# A nanobody against a cytokinin-activating enzyme

The target is cytokinin riboside 5'-monophosphate phosphoribohydrolase from Naumannella. The site spans a helix bearing glutamates, a loop containing tryptophan and proline, and a largely hydrophobic strand.

Target sequence: MSNAAGQVRRAGSITVFAGAAAGIDDRWAKTAYELGRLIAQGPGTLVFGAGGTGLMGAVSDGALDHGGHVVGVIPESMIEKEWARPDLTELIVTDGMHERKKIMASRADGFICLPGGAGTLEELVEIWSWVNLGFLDSRIVLLDDNGFWQPLLELVQHFERSEFLGEQTRRQLLVAEDPAEALVMALG

Starting nanobody: QVQLVETGGGSVQAGDSLTLSCAASERSLRLLTMGWYRQVPGKEREPVAALRAADGATNYADSVEGRFTISRDNAKNTMYLRMSSLKPEDTAVYYCAALFRVSGGLARSYWGQGTQVTVSS

Predicted starting complex, target first:
């Protein structure tokens, strides 16, 4: 329950975006699992899209295995399509994708983005846009596991050099190389 | 309280067919999905098939697609899993599960006790 200073174990909530596939690099699933463990043992609450496959499955396994409070958020229409986990601490079923994203964002003390595809990127860019517009004041961390996010970072630099994006907006995307660093950055 | 009861398990030969049934006692809560999961000893429980209550849309694990069919008989409040062309690797304990909306936006899963399916070469 408490640490050496007597602090409450459940200090915060991290929303994680992650691929529904595991990808081609075995270390991505191991990193996702470790992140889940660290969230469970640190801030205590993981919020994610409820799916049980790929990196989503790995991060939620890590948190559940280590006593975390694991909250899934999913539209009713997607439960069977995304194989929503039946063993989560809390499952929030929404009427649509807009409400799903709103709840995932409103519950976040910070965001961490694991490797993934177009859906993961869409989630990242939307939250990044919300932070840039002042709708959110949360930290966004790319967990750049074995360089996965380097192509995106190169694209962002291209936007900046082409004057479609300012340096302050670019700096909103924090970059970590391991899950412990990512968690520290996300919590600020 | 929600009770799910599986029947229809047993021992069969590779290539045979078997149909599992799952009867649910609950009538008052809003059903969201029903499905089948299976567990081989020493491994994690894995999804097999799911059915969306609202419109009957289905999803199947890749390993069973084309061989298994999930269906529901609302008049009897019973879900079925028809398993064709069974293989030794289909050997597992099969669980039915149902997800109900319980309050506000929250949902809860309920599970049966499991029924053994054994497929011999």
């Amino acid at each position: 329950m408490s640490n050496a200073a007597g602090q409450v174990r459940r200090a915060g909530s991290i929303t994680v975006f992650a691929g529904a596939a595991a990808g081609i690099d075995d270390r991505w699933a191991k990193t996702a699992y470790e992140l889940g463990r660290l969230i469970a043992q640190g801030p205590g609450t993981l919020v994610f899209g409820a799916g049980g496959t790929g990196l989503m499955g790995a991060v939620s396994d890590g948190a559940l295995d280590h006593g975390g409070h694991v909250v899934g958020v999913i539209p009713e229409s997607m439960i069977e399509k995304e194989w929503a986990r039946p063993d989560l601490t809390e499952l929030i079923v929404t009427d649509g994708m807009h409400e799903r994203k709103k709840i995932m964002a409103s519950r976040a003390d910070g965001f961490i983005c694991l490797p993934g595809g177009a859906g993961t990127l869409e989630e990242l860019v939307e939250i990044w846009s919300w932070v840039n517009l002042g709708f959110l004041d949360s930290r966004i961390v790319l967990l750049d596991d074995n360089g996965f996010w380097q192509p995106l970072l190169e694209l962002v630099q291209h936007f900046e050099r082409s004057e479609f994006l300012g340096e302050q907006t670019r700096r909103q995307l924090l970059v970590a190389e391991d899950p412990a660093e990512a968690l520290v950055m996300a919590l600020g | 309280q929600v009770q799910l009861v599986e029947t229809g398990g047993g021992s069969v030969q590779a290539g045979d067919s078997l149909t599992l049934s799952c009867a649910a006692s609950e009538r008052s809560l809003r059903l969201l999905t029903m499905g089948w999961y299976r567990q081989v000893p020493g491994k994690e429980r894995e999804p097999v098939a799911a059915l969306r209550a609202a419109d009957g849309a289905t999803n199947y694990a890749d390993s069973v697609e084309g061989r298994f069919t999930i269906s529901r008989d609302n008049a009897k409040n019973t879900m079925y899993l028809r398993m064709s062309s069974l293989k030794p690797e289909d050997t597992a304990v099969y669980y039915c599960a149902a997800l109900f909306r319980v309050s506000g936006g929250l949902a809860r899963s309920y599970w049966g006790q499991g029924t053994q399916v054994t497929v011999s070469s």

All structures and binding effects here come from computation rather than measurement. Each mutant is compared with the reference, the best design up to that point. Residues are numbered sequentially along each chain, not by an antibody scheme.

## CDR3 along the target's loop and strand

The binder's Ser109 rests against target Pro86. What happens with glycine in place of Ser109?

Prediction: The modelled interaction gets much weaker, and serine stays. No reliable binding arrangement emerges, so lost contact with the proline and a looser backbone are only possible explanations.

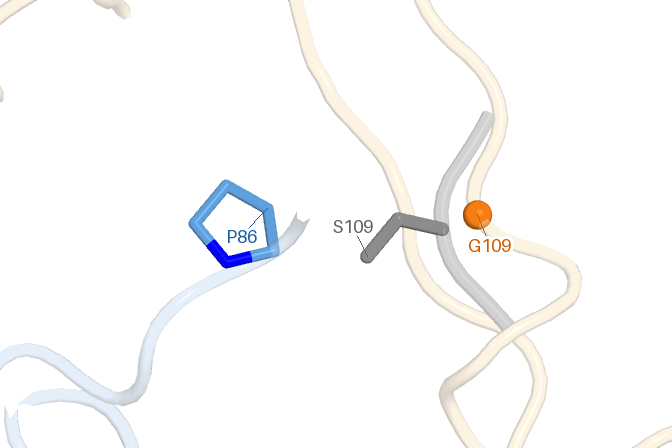
Glycine in place of Ser109, overlaid on the reference pose near target Pro86, with the old side chain gray, the new residue orange and the target blue. Throughout, dashed lines are the polar contacts of just the one model drawn; the text follows the consensus of the predictions, so the two can differ.

Gly105 of the binder forms a backbone hydrogen bond with target Val93. What does methionine in place of Gly105 do?

Prediction: It strengthens the modelled interaction, and this mutant becomes the reference. The backbone bond persists, while methionine lies against target Ile92, Thr94 and Ile103. The gain probably comes from covering nonpolar surface that glycine, lacking a side chain, cannot reach.

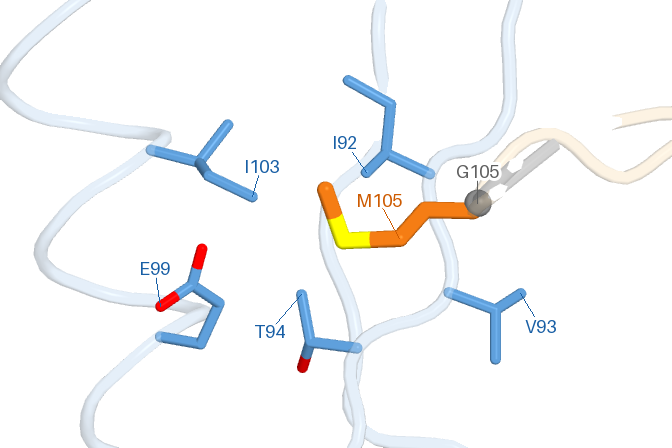
Methionine in place of Gly105, with target Ile92, Val93, Thr94, Glu99 and Ile103.

With that methionine touching target Ile92, Thr94 and Ile103, how does histidine in place of Met105 compare?

Prediction: The modelled interaction gets weaker, so methionine remains. Histidine keeps the backbone bond and the Ile92 contact, and adds hydrogen bonds to target Glu99 and the Val93 backbone. These apparently fail to repay the packing lost at Thr94 and Ile103.

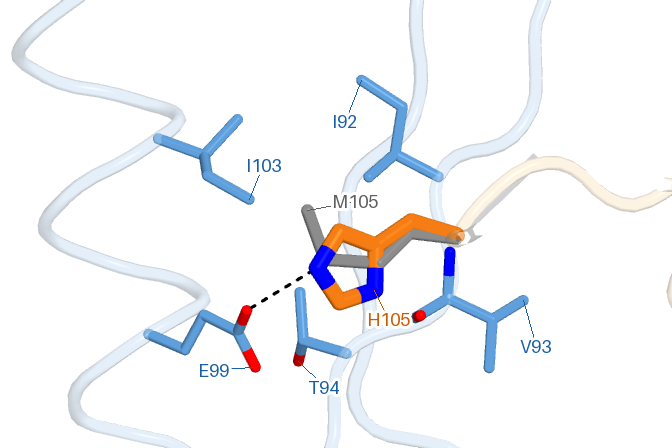
Histidine in place of Met105, with target Ile92, Val93, Thr94, Glu99 and Ile103.

The binder's Leu99 sits against target Ile79 and Leu91. What follows from phenylalanine in place of Leu99?

Prediction: A stronger modelled interaction makes this the new reference. The ring keeps both partners and also reaches target Ala84, Arg85 and Pro86, suggesting that it fills the space between helix, loop and strand more fully. Elsewhere, binder Tyr37 gains a hydrogen bond to the target's Ala84 backbone, and binder Ala107 meets target Val93. Binder Thr33 loses a hydrogen bond to target Glu80, while binder Arg101 and Leu106 part from target Val93 and Glu90, respectively.

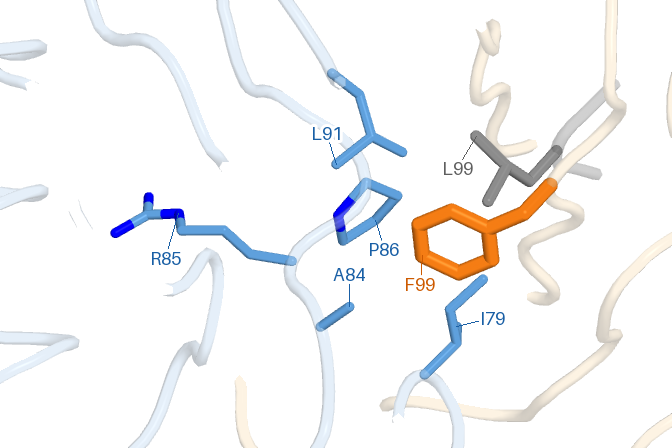
Phenylalanine in place of Leu99, with target Ile79, Ala84, Arg85, Pro86 and Leu91.

## CDR2 and CDR3 side chains

Ala54, in the binder's CDR2, has no consistent contact with the target. What is the effect of serine in place of Ala54?

Prediction: The modelled interaction is about the same, and the reference keeps alanine. Serine finds no steady partner either, so its hydroxyl presumably faces water.

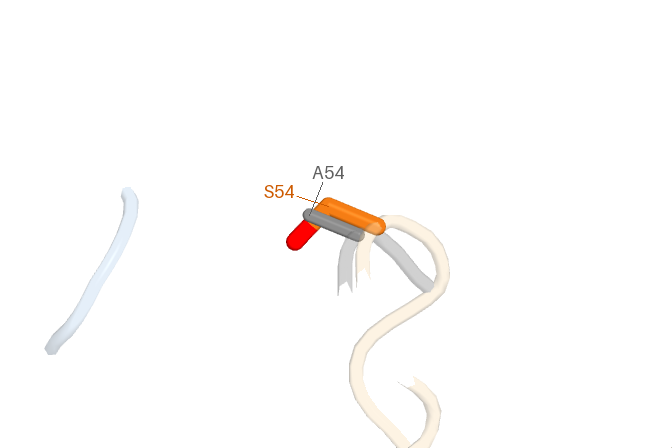
Serine in place of Ala54, with no target residue near enough to draw.

Leu106, in the binder's CDR3, only grazes target Leu91. How does the mutant with arginine in place of Leu106 fare?

Prediction: Little changes in the modelled interaction, and leucine is retained. Arginine makes the same marginal contact. That a charged and a hydrophobic side chain serve about equally suggests a mostly exposed position.

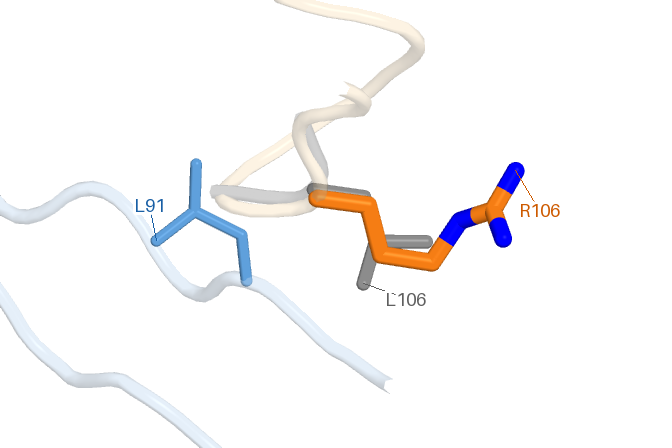
Arginine in place of Leu106, beside target Leu91.

The binder's Ala50, in CDR2, lies against target Glu80 and Trp83. What comes of glutamate in place of Ala50?

Prediction: The modelled interaction weakens sharply, and the change is dropped. The mutant cannot be placed on the target with confidence. Glutamate plausibly crowds a space suited to a methyl group while bringing negative charge close to Glu80.

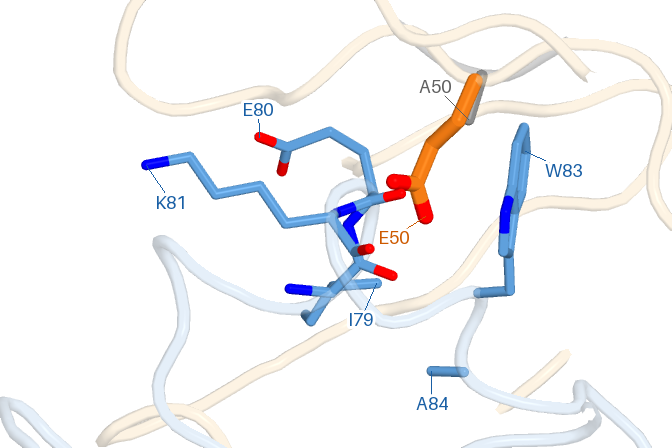
Glutamate in place of Ala50, overlaid on the reference pose, with target Ile79, Glu80, Lys81, Trp83 and Ala84.

Tyr110, at the end of the binder's CDR3, just brushes target Pro86. What about isoleucine in place of Tyr110?

Prediction: The result is a far weaker modelled interaction, with no dependable pose, so tyrosine stays. Its slight target contact does not explain the loss. The ring may instead support the shape of CDR3.

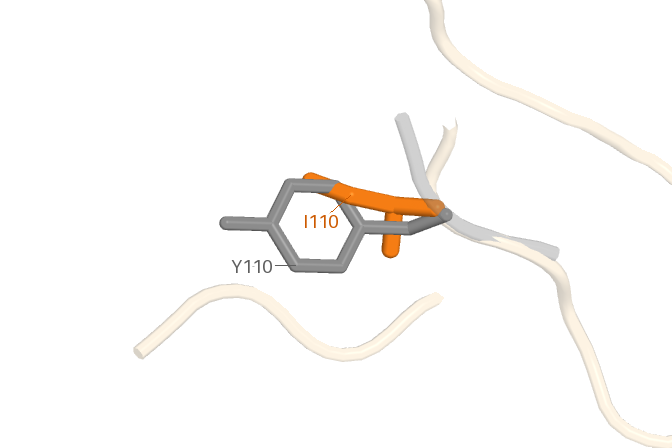
Isoleucine in place of Tyr110, overlaid on the reference pose, with no target residue near enough to draw.

Binder Met105 now touches target Ile92, Val93, Thr94 and Ile103, and retains its backbone bond to Val93. What does tryptophan in place of Met105 bring?

Prediction: The modelled interaction holds roughly level, leaving methionine in the reference. Tryptophan keeps the backbone bond, covers target Val93, Thr94, Glu99 and Ile103, and hydrogen-bonds to target Asp95, but leaves Ile92. Like methionine and unlike histidine, it reaches Ile103, so nonpolar coverage seems to matter more here than extra hydrogen bonds.

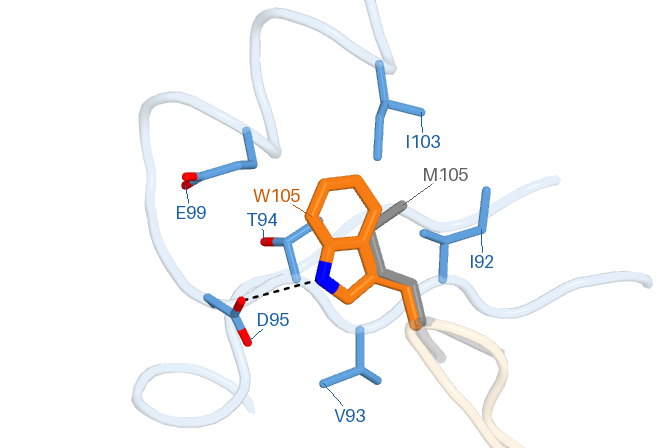
Tryptophan in place of Met105, with target Ile92, Val93, Thr94, Asp95, Glu99 and Ile103.

In the current reference, binder Ser109 touches target Pro86 and hydrogen-bonds to its backbone. What does glycine in place of Ser109 do here?

Prediction: The modelled interaction gets stronger, and glycine is carried forward. It hardly meets Pro86, and binder Tyr37 loses contact with that proline, while binder Arg101 regains target Val93. These contacts do not clearly explain the gain. The same change is very damaging in the starting design, so glycine's flexibility may help only once Met105 and Phe99 hold the loop, though neither can be singled out.

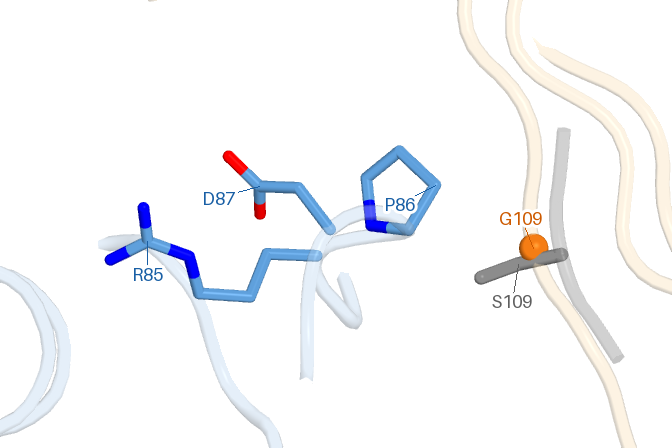
Glycine in place of Ser109, with target Arg85, Pro86 and Asp87.

## The target's acidic helix and neighbouring strand

Thr33, in the binder's CDR1, nestles against target Ile79 and Glu80. How does asparagine in place of Thr33 turn out?

Prediction: The modelled interaction becomes much weaker, and threonine is kept. No trustworthy pose is available to inspect. Asparagine lacks threonine's methyl group and its branching near the backbone, which may be what fits beside Ile79.

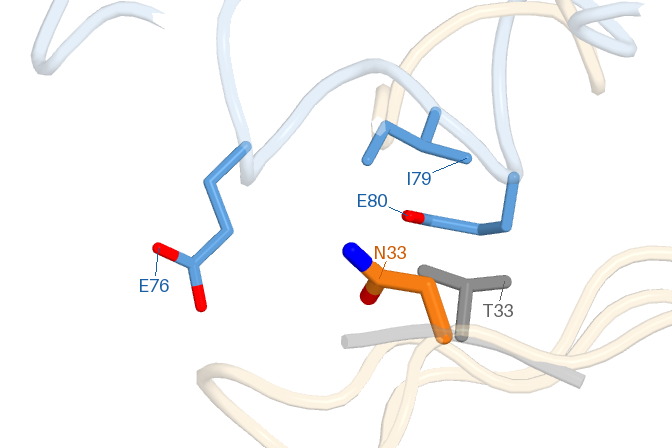
Asparagine in place of Thr33, overlaid on the reference pose, with target Glu76, Ile79 and Glu80.

Ala107, in the binder's CDR3, shares a backbone hydrogen bond with target Leu91 and touches both Leu91 and Val93. What happens with tyrosine in place of Ala107?

Prediction: This mutant has a far weaker modelled interaction, and the reference stands. The local contacts survive, but binder Arg101 loses its salt bridge to target Glu76, and binder Arg52 no longer packs against target Ser77 or lies near Lys81. The bulky ring may shift the nanobody enough to loosen its hold on the helix.

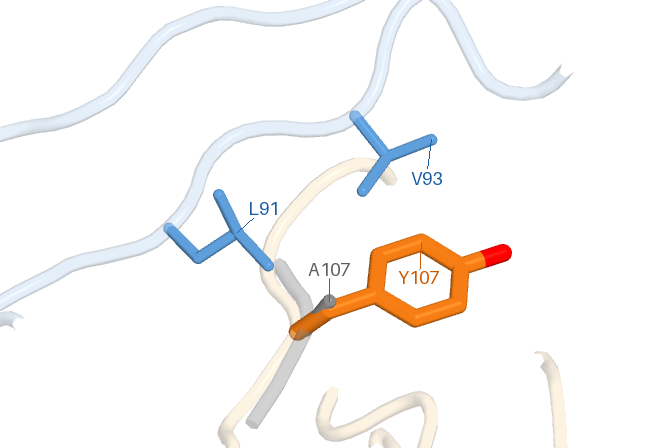
Tyrosine in place of Ala107, with target Leu91 and Val93.

The binder's Leu32, in CDR1, contacts target Glu76, Ile79 and Val93. What results from lysine in place of Leu32?

Prediction: The modelled interaction weakens greatly, so leucine remains. Lysine forms a salt bridge with Glu76 but gives up Ile79 and Val93. Binder Arg101 and Ala107 also lose target Val93, although binder Leu106 picks up target Glu90. A new charge pair appears to be poor compensation for disrupting this hydrophobic cluster.

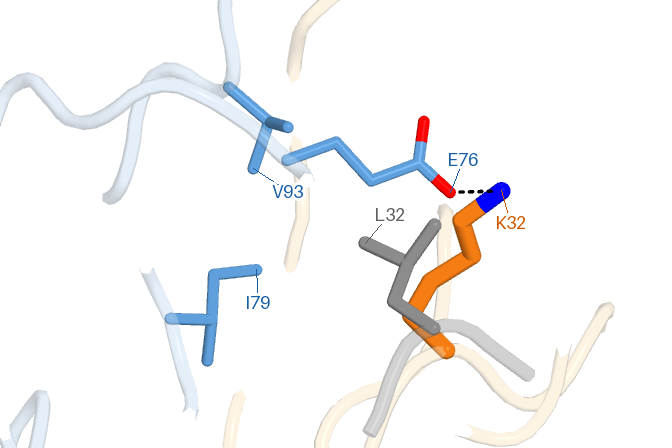
Lysine in place of Leu32, with target Glu76, Ile79 and Val93.

Arg52, in the binder's CDR2, lies along target Ser77 and Glu80, hydrogen-bonding to the former's backbone and forming a salt bridge with the latter. It is also near the target's positively charged Lys81. What does leucine in place of Arg52 do?

Prediction: It makes the modelled interaction weaker, and arginine stays. Leucine touches target Glu76 and Glu80 without polar bonds, and binder Trp111 loses contact with target Asp87. Arginine's bonds probably outweigh any repulsion from Lys81.

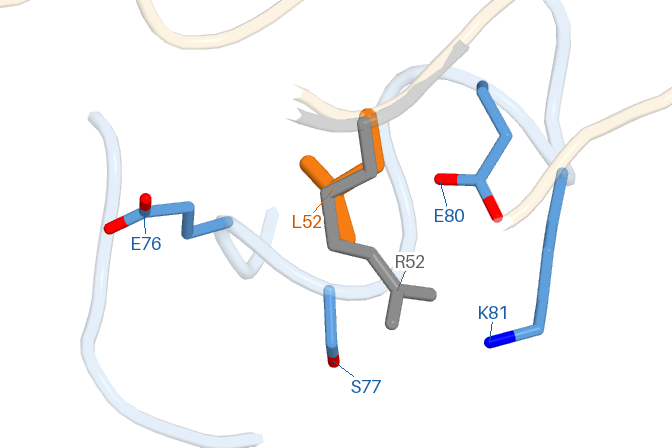
Leucine in place of Arg52, with target Glu76, Ser77, Glu80 and Lys81.

Binder Thr33 still sits against target Ile79 and Glu80. How does glutamate in place of Thr33 compare?

Prediction: The modelled interaction is far weaker, with no convincing placement, and the change is discarded. Repulsion from the acidic helix could contribute, but neutral asparagine also fares badly, so losing threonine's compact shape is the likelier shared cause.

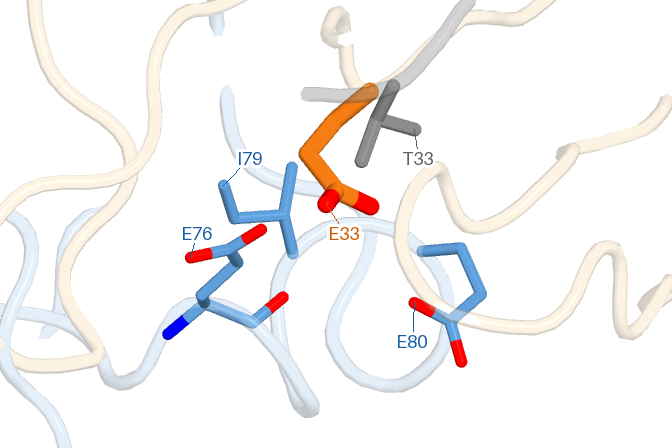
Glutamate in place of Thr33, overlaid on the reference pose, with target Glu76, Ile79 and Glu80.

## The whole interface

The best design carries methionine in place of Gly105, phenylalanine in place of Leu99 and glycine in place of Ser109. Its modelled interaction is far stronger than the starting nanobody's, and its interface is predicted with confidence.

Final nanobody: QVQLVETGGGSVQAGDSLTLSCAASERSLRLLTMGWYRQVPGKEREPVAALRAADGATNYADSVEGRFTISRDNAKNTMYLRMSSLKPEDTAVYYCAAFFRVSGMLARGYWGQGTQVTVSS

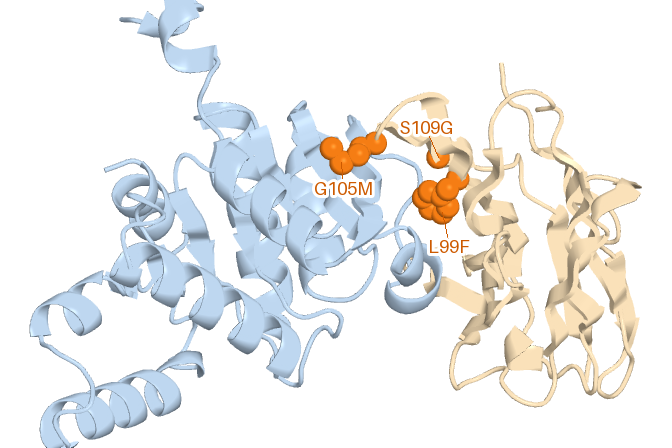
The final complex, with the target pale blue, the binder pale orange and the side chains that differ from the start as orange spheres.

Along the target's strand, the predictions favor a CDR3 whose backbone pairs with target Leu91 and Val93, with a small alanine at binder position 107 and a large nonpolar side chain, methionine or tryptophan, at 105. They favor phenylalanine at binder position 99, spanning target Ile79, Pro86 and Leu91. Glycine at binder position 109 helps with Met105 and Phe99 present but hurts in the starting design, and the neighbouring Tyr110 is worth keeping despite its scant contact.

Against the helix, the predictions favor the binder's hydrophobic Leu32, compact Thr33 and small Ala50, with Arg52 and Arg101 pairing with target Glu80 and Glu76, respectively. Binder positions 54 and 106 tolerate the changes tried. The predictions argue against placing glutamate beside the acidic helix, adding bulk at binder position 107, and trading hydrophobic packing for a new hydrogen bond or salt bridge.